# A nanobody and a helix-turn-helix protein, mutation by mutation

Our starting design was a 115-residue nanobody, modelled with its CDR loops against a bacterial HTH cro/C1-type domain-containing protein.

Target sequence: MTLLREAIGERLRRTRTSQRRTLREVSRVARVSLGYLSEVERGRKEPSSELLGSICVALDLPLDELLRRVADDLGPVYIPDVPDTLAAELVAA

Starting design: QLQLVESGGGLVQAGGSMRLSCAASRNISFYSMGWHRQAPGKQRELVAKIIGNYVNYADSVKGRFTISRDNTKNTVYLQMNSLKVEDTAVYYCAAREHGSPKEYWGQGTQVTVSS

The predicted pose of the binder on its target:
């Protein structure tokens, strides 16, 4: 199963490249470093809501549309059975 | 095909206000709409962008300019207050359907701020 941050990053990368825009161009508009945007696109960083919003504005893709597309990219989510000891801890919390 | 027509430009004194309009030929609900400007001898720069509930402004215009839109009139506005001579430029309306590769541009409208 693909992690959420990986699906977000890949969709952002696909959107940027489909627009024929470079990391440099988009990072400038989003006011993030080129390296930061690269790490986000590769799923190595999880951006804050504010930074994700800024990247979305730079890509002309509203956050709600991004999330819809990411959900489609993820498909069915598998969650393995939780061991009894962990399940008790999660419920107690 | 989306067509964009800017209006509202002209001559204004420094410290004054002006409102630009951008009329679109069809529904703009699913478009990112923005204003760019190009001063003589300079590169075109993003001034303001509106997409869904988000707005983005260039640092040089924050607090002075406001972008807004009326989806029922297929029109985007740029309210420009406290105008400075350095705001003198040709202002262009631009649009991109959400996430798409294609960007549409208007013909531009001249804004001249005199001291």
């Amino acid at each position: 199963m693909t992690l959420l941050r990986e699906a977000i990053g890949e969709r952002l990368r696909r959107t940027r490249t489909s627009q024929r825009r470079t990391l440099r161009e988009v990072s400038r508009v989003a006011r993030v470093s080129l390296g930061y945007l690269s790490e986000v696109e590769r799923g190595r960083k999880e951006p804050s809501s504010e930074l994700l919003g800024s990247i979305c504005v730079a890509l002309d893709l509203p956050l709600d549309e991004l999330l819809r597309r990411v959900a489609d990219d993820l498909g069915p989510v598998y969650i393995p059975d939780v061991p009894d000891t962990l399940a008790a801890e999660l419920v107690a919390a | 095909q989306l067509q964009l027509v800017e209006s509202g430009g002209g001559l204004v004194q420094a410290g004054g206000s002006m409102r630009l309009s951008c009329a679109a030929s069809r529904n703009i609900s699913f478009y990112s709409m923005g204003w760019h400007r190009q001063a003589p001898g300079k590169q075109r720069e993003l001034v303001a962008k509106i997409i869904g509930n988000y707005v983005n402004y260039a640092d040089s215009v924050k607090g002075r300019f406001t972008i807004s839109r009326d989806n029922t009139k297929n029109t985007v506005y740029l309210q420009m207050n406290s105008l400075k001579v350095e705001d003198t430029a040709v202002y262009y309306c631009a649009a991109r359907e959400h996430g798409s590769p294609k960007e549409y541009w208007g013909q531009g409208t001249q804004v001249t701020v005199s001291s």

Every structure and change in binding here came from computation, not from the lab. Numbering runs sequentially along each chain, without an antibody scheme.

The nanobody gathered around Asp60, in a target loop. Binder Lys49 and Arg96 formed salt bridges with it, while Ser32 and Gly99 supplied hydrogen bonds. Alongside, binder Ile51 lay across target Val57, Asp60, Leu61 and Pro62. Each mutant was built on the best design so far, the incumbent, and compared with it.

## The CDR3 loop

The model said Gly99 to Ala greatly weakened the interface. The glycine had made a backbone-to-backbone hydrogen bond with target Asp60, and the mutant could not be placed reliably. Perhaps even a methyl group disturbed that close approach.

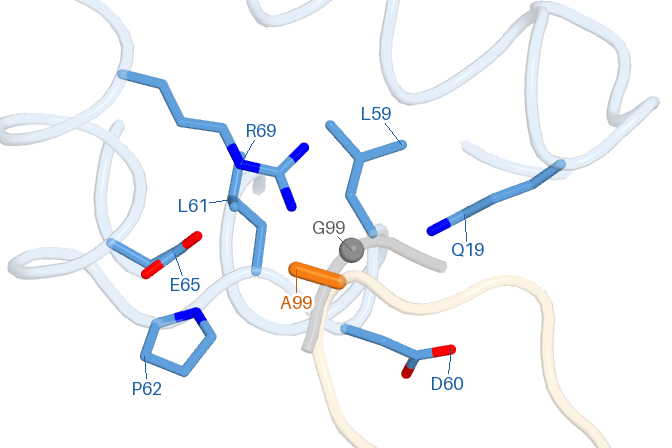
Gly99 to Ala near target Asp60, with the old side chain gray, the new one orange and target residues blue. Here and below, any dashes link polar atoms that lie close in one sampled model; the description keeps to bonds found in a majority of the models.

The predicted effect of Gly99 to Met with Pro101 to Gln was much weaker binding. Pro101 had only grazed target Ser18 and Gln19, but with two changes and no dependable pose, neither could take the blame alone.

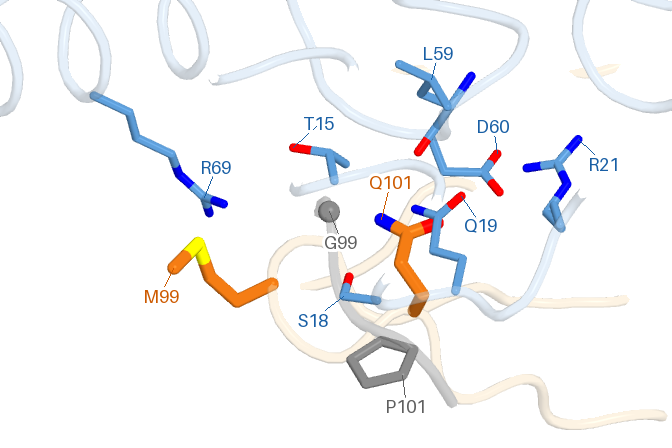
Gly99 to Met and Pro101 to Gln, overlaid on the incumbent's pose near target Gln19 and Asp60.

For Pro101 to Ile, the predicted effect on affinity was strongly detrimental. Proline's scant contacts did not explain this. Its ring restricts the backbone, so it may have held CDR3 in shape.

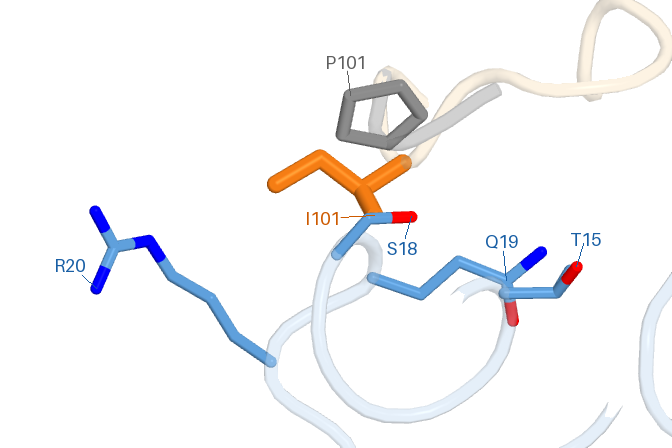
Pro101 to Ile, overlaid near target Ser18 and Gln19.

The binder bearing His98 to Phe was predicted to engage the target about as tightly as the incumbent. Either ring rested on target Pro62, and the backbone hydrogen bond to target Arg69 survived, although binder Tyr57 lost its bond to target Arg31. Histidine stayed.

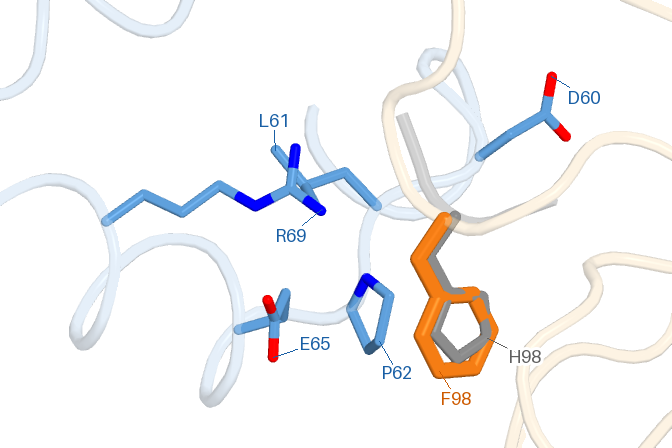
His98 to Phe beside target Pro62 and Arg69.

According to the model, Pro101 to Ser weakened the interface severely, leaving no trustworthy pose. A small polar residue had fared like a larger hydrophobic one, which again suggested that the ring mattered.

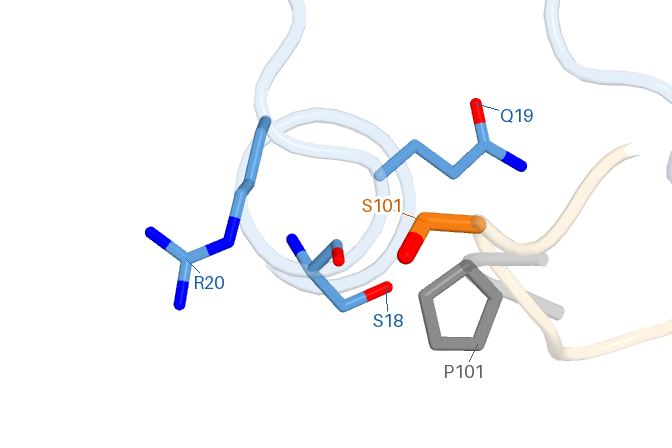
Pro101 to Ser, overlaid near target Ser18 and Gln19.

## Around target Val57 and Asp60

With Lys49 to Tyr and Ile51 to Phe, binding was predicted to become far weaker. Both original residues had touched target Val57 and Asp60. Losing lysine's charge or crowding the site with two rings could have been responsible, but the pose was too uncertain to say.

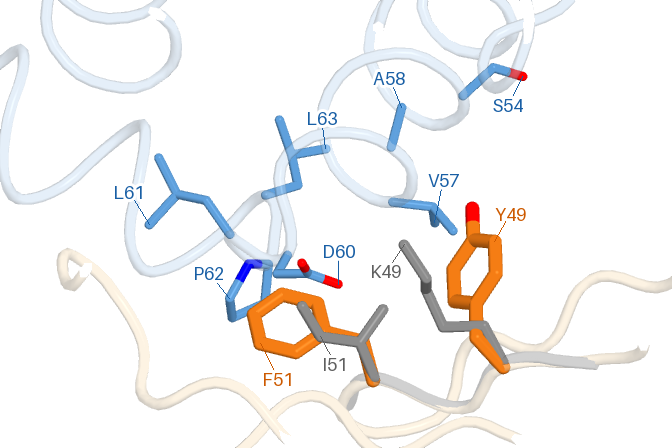
Lys49 to Tyr and Ile51 to Phe, overlaid near target Val57 and Asp60.

The computed effect of Gly99 to Trp on affinity was heavily detrimental. No credible pose emerged. If alanine was already too much beside target Asp60, an indole presumably was too.

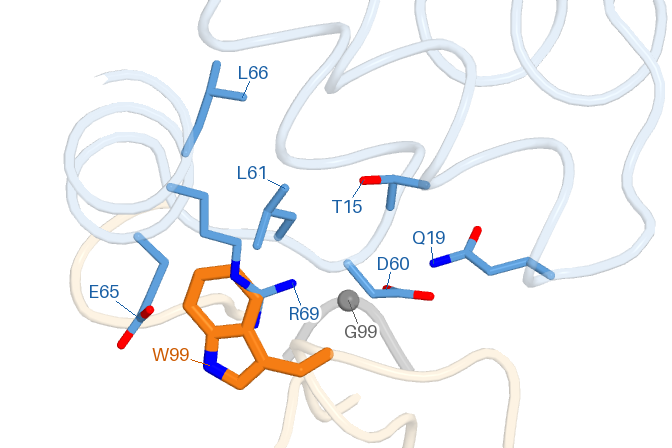
Gly99 to Trp, overlaid near target Asp60 and Arg69.

Carrying Asn56 to Val, the modelled binder held on about as tightly as the incumbent. This CDR2 asparagine had brushed target Val29 and Val57. Valine settled against the latter, while binder Tyr57 lost its hydrogen bond to target Arg31. The mutation was not kept.

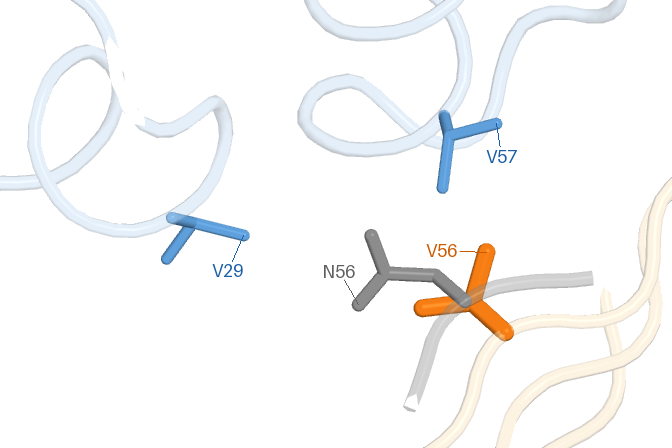
Asn56 to Val beside target Val29 and Val57.

The model said Ser32 to Gly sharply weakened the interface. This CDR1 serine had nestled against target Asp60 and hydrogen-bonded to it. Glycine has no hydroxyl to offer a carboxylate, a plausible reason why the pose became uncertain.

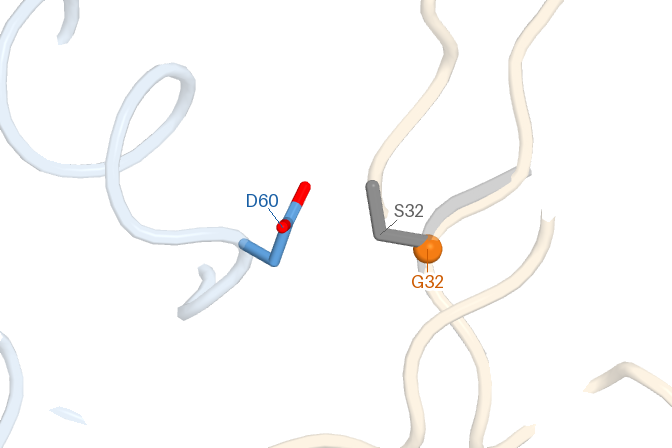
Ser32 to Gly, overlaid near target Asp60.

The computed result of Ser32 to Arg with His98 to Trp was much weaker binding. Arginine can pair with aspartate, but may have been too long for serine's place at target Asp60. Tryptophan might equally have crowded target Pro62. No reliable structure distinguished these possibilities.

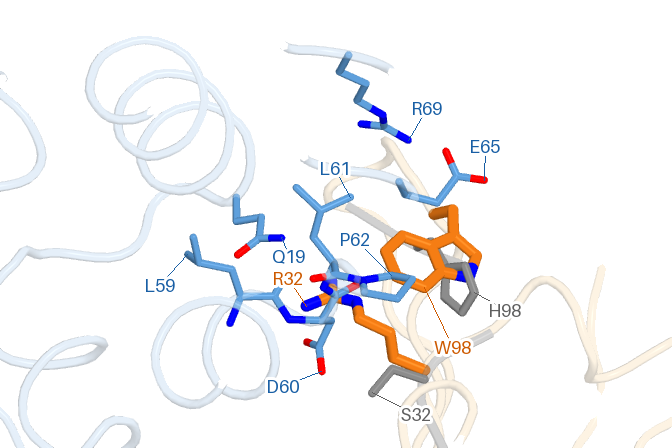
Ser32 to Arg and His98 to Trp, overlaid near target Asp60 and Pro62.

## The CDR3 backbone

For Gly99 to Ser, the expected effect on affinity was severely detrimental. A small polar side chain did not preserve a convincing pose at target Asp60 either. The loop may have needed backbone angles that only glycine adopts easily.

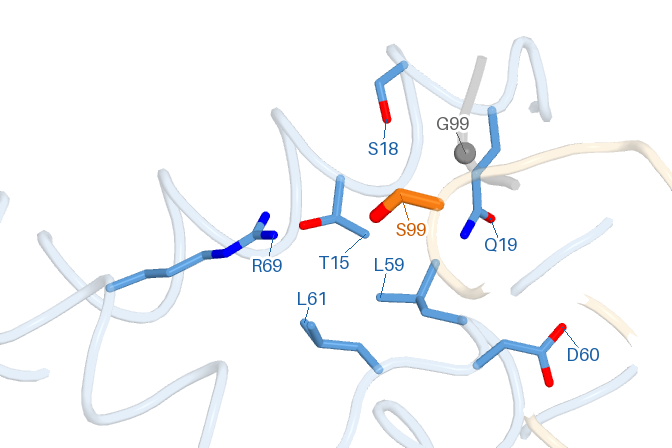
Gly99 to Ser near target Gln19 and Asp60.

The binder bearing Pro101 to Leu was computed to engage far less tightly than the incumbent, still the starting design. Hydrophobic bulk near target Ser18 and Gln19 seemed no substitute for proline's rigidity.

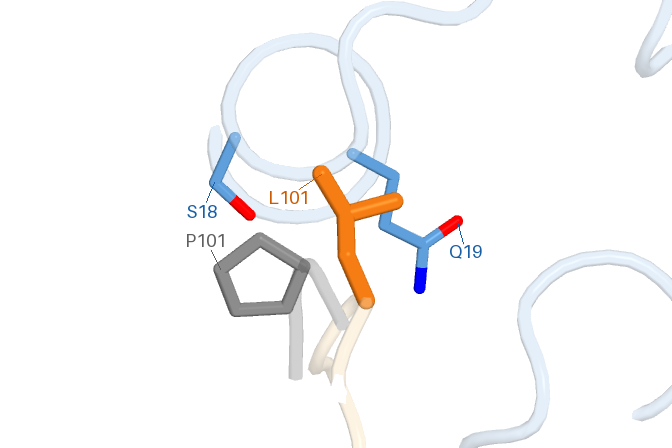
Pro101 to Leu beside target Ser18 and Gln19.

## CDR2 against the target loop

The model said Ile51 to Met strengthened the interface, and this mutant became the incumbent. Methionine touched the same target residues, Val57, Asp60, Leu61 and Pro62, but its flexible, unbranched chain may have followed their surface better. Binder Leu46 also came to rest on target Val29.

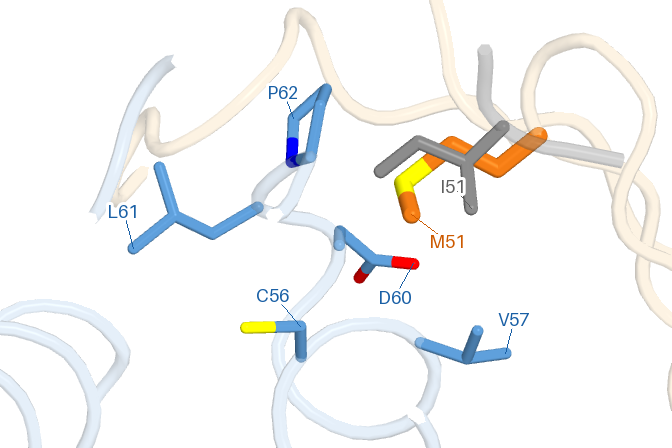
Ile51 to Met with target Val57, Asp60, Leu61 and Pro62.

The predicted effect of Met51 to Tyr was far weaker binding. The mutant had no dependable pose, perhaps because a broad, rigid ring could not fit where methionine had lain between target Val57 and Pro62.

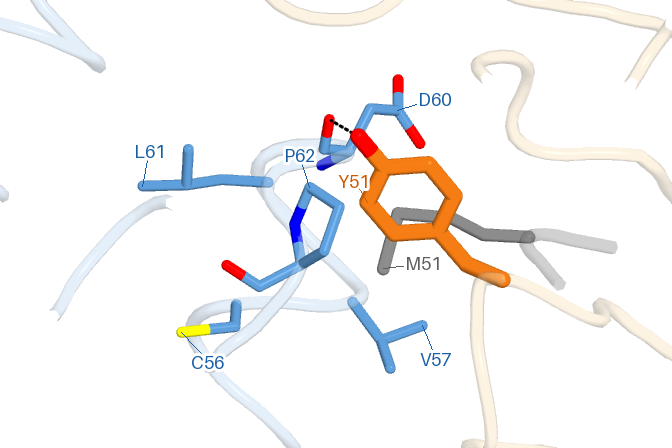
Met51 to Tyr near target Val57 and Pro62.

For Lys49 to His, the predicted effect on affinity was strongly detrimental. Lysine had made a salt bridge with target Asp60 and hydrogen bonds to the backbone of target Val57 and Ala58. Histidine, shorter and mostly neutral, probably could not replace them all, though its pose was unresolved.

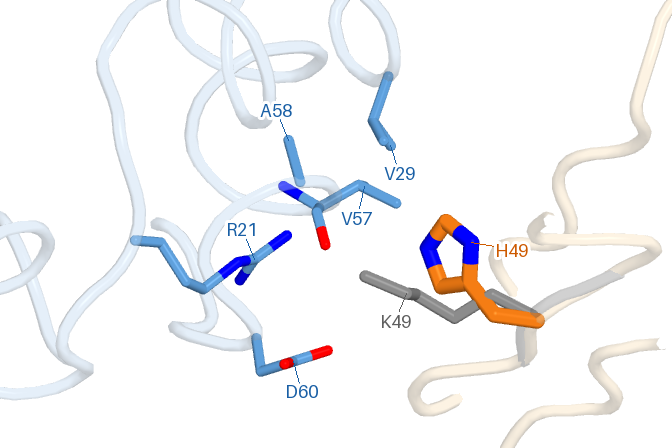
Lys49 to His, overlaid near target Arg21, Val57 and Asp60.

## From target Ser18 across to Pro62

With Pro101 to Ile, now alongside Met51, the modelled binder engaged much less tightly than the incumbent. Proline had by then settled against target Ser18, so replacing it may have cost packing as well as loop shape.

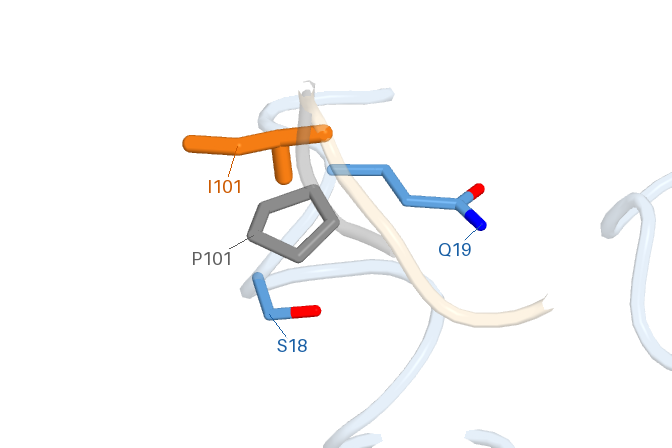
Pro101 to Ile beside target Ser18 and Gln19.

The model said Lys49 to His together with His98 to Tyr greatly strengthened the interface, and both were carried forward. His49 hydrogen-bonded to target Asp60, giving up lysine's salt bridge and backbone bonds but also its like-charge encounter with target Arg21. Tyr98 kept the packing against target Pro62, and its backbone regained a hydrogen bond to target Arg69. Binder Gly99 gained one to target Gln19, while contacts with target Val29 and Arg31 fell away.

Recall that His49 alone had fared very badly. Tyr98 therefore made the difference in that setting, perhaps by seating CDR3 better. It was never tried alone, so we cannot tell whether His49 helped or was merely tolerated.

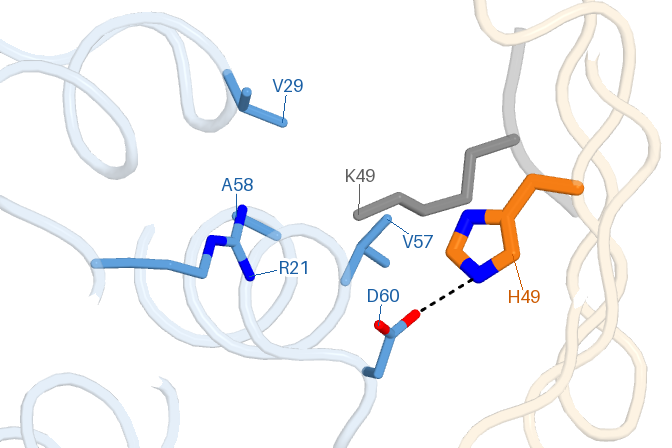
Lys49 to His near target Arg21, Val57 and Asp60.

With Ser100 to Gly and Pro101 to Gly, binding was expected to become much weaker. Serine had skimmed target Gln19, and proline had leaned on target Ser18. Three consecutive glycines may have left the loop too floppy, and no reliable pose was found.

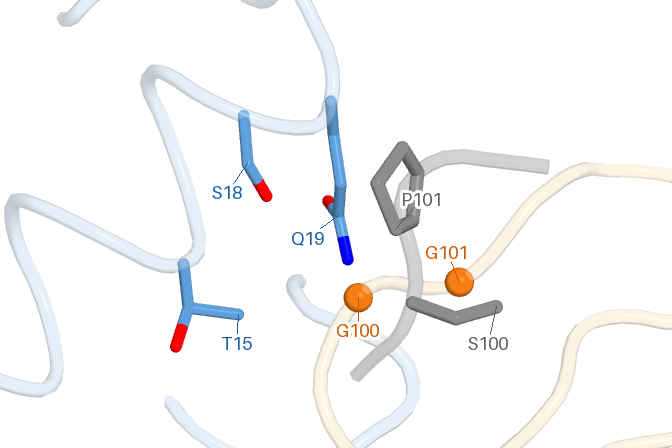
Ser100 to Gly and Pro101 to Gly, overlaid near target Ser18 and Gln19.

For Ser100 to Gly alone, the predicted effect on affinity was beneficial, and the mutation was kept. Gly100 took over from Gly99 the backbone hydrogen bond to target Gln19, possibly with better geometry. This comparison traced the preceding mutant's loss to Pro101 to Gly.

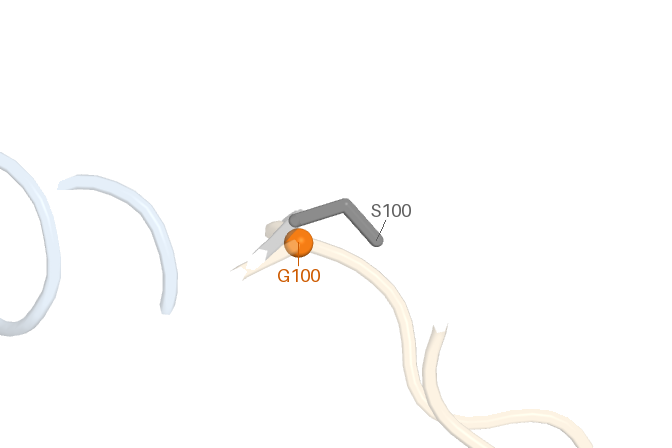
Ser100 to Gly, with no target residue near enough to be drawn.

## The whole interface

The best design combined Lys49 to His, Ile51 to Met, His98 to Tyr and Ser100 to Gly. Its interface was confidently predicted and ranked far above that of the start.

Final design: QLQLVESGGGLVQAGGSMRLSCAASRNISFYSMGWHRQAPGKQRELVAHIMGNYVNYADSVKGRFTISRDNTKNTVYLQMNSLKVEDTAVYYCAAREYGGPKEYWGQGTQVTVSS

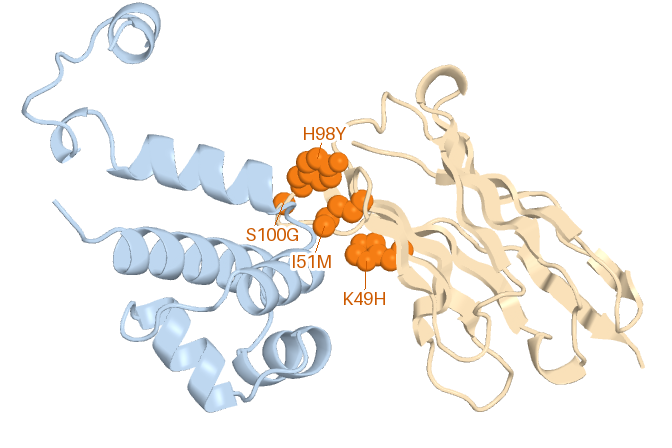
The final complex, with the target pale blue, the binder pale orange and side chains that differ from the start as orange spheres.

So what did this target want? The predictions favored polar partners around target Asp60: a small hydroxyl at binder Ser32, a positive charge at Arg96, which was never varied, and a hydrogen-bonding side chain at 49. Histidine served there only in company with Tyr98.

Next to these, they favored a flexible hydrophobic chain at binder position 51, methionine over isoleucine, and an aromatic ring at 98 against target Pro62. Binder Tyr54, also never varied, rested on target Val57. In CDR3, they preferred Gly99, Gly100 and Pro101, with backbone hydrogen bonds reaching target Asp60 and Gln19.

The binder changes to avoid, on these predictions, were adding a side chain at 99, replacing Pro101, removing Ser32 and putting tyrosine at 51. Pro101 deserved particular care: it hardly touched the target at the start, yet every mutant without it was predicted to bind far more weakly.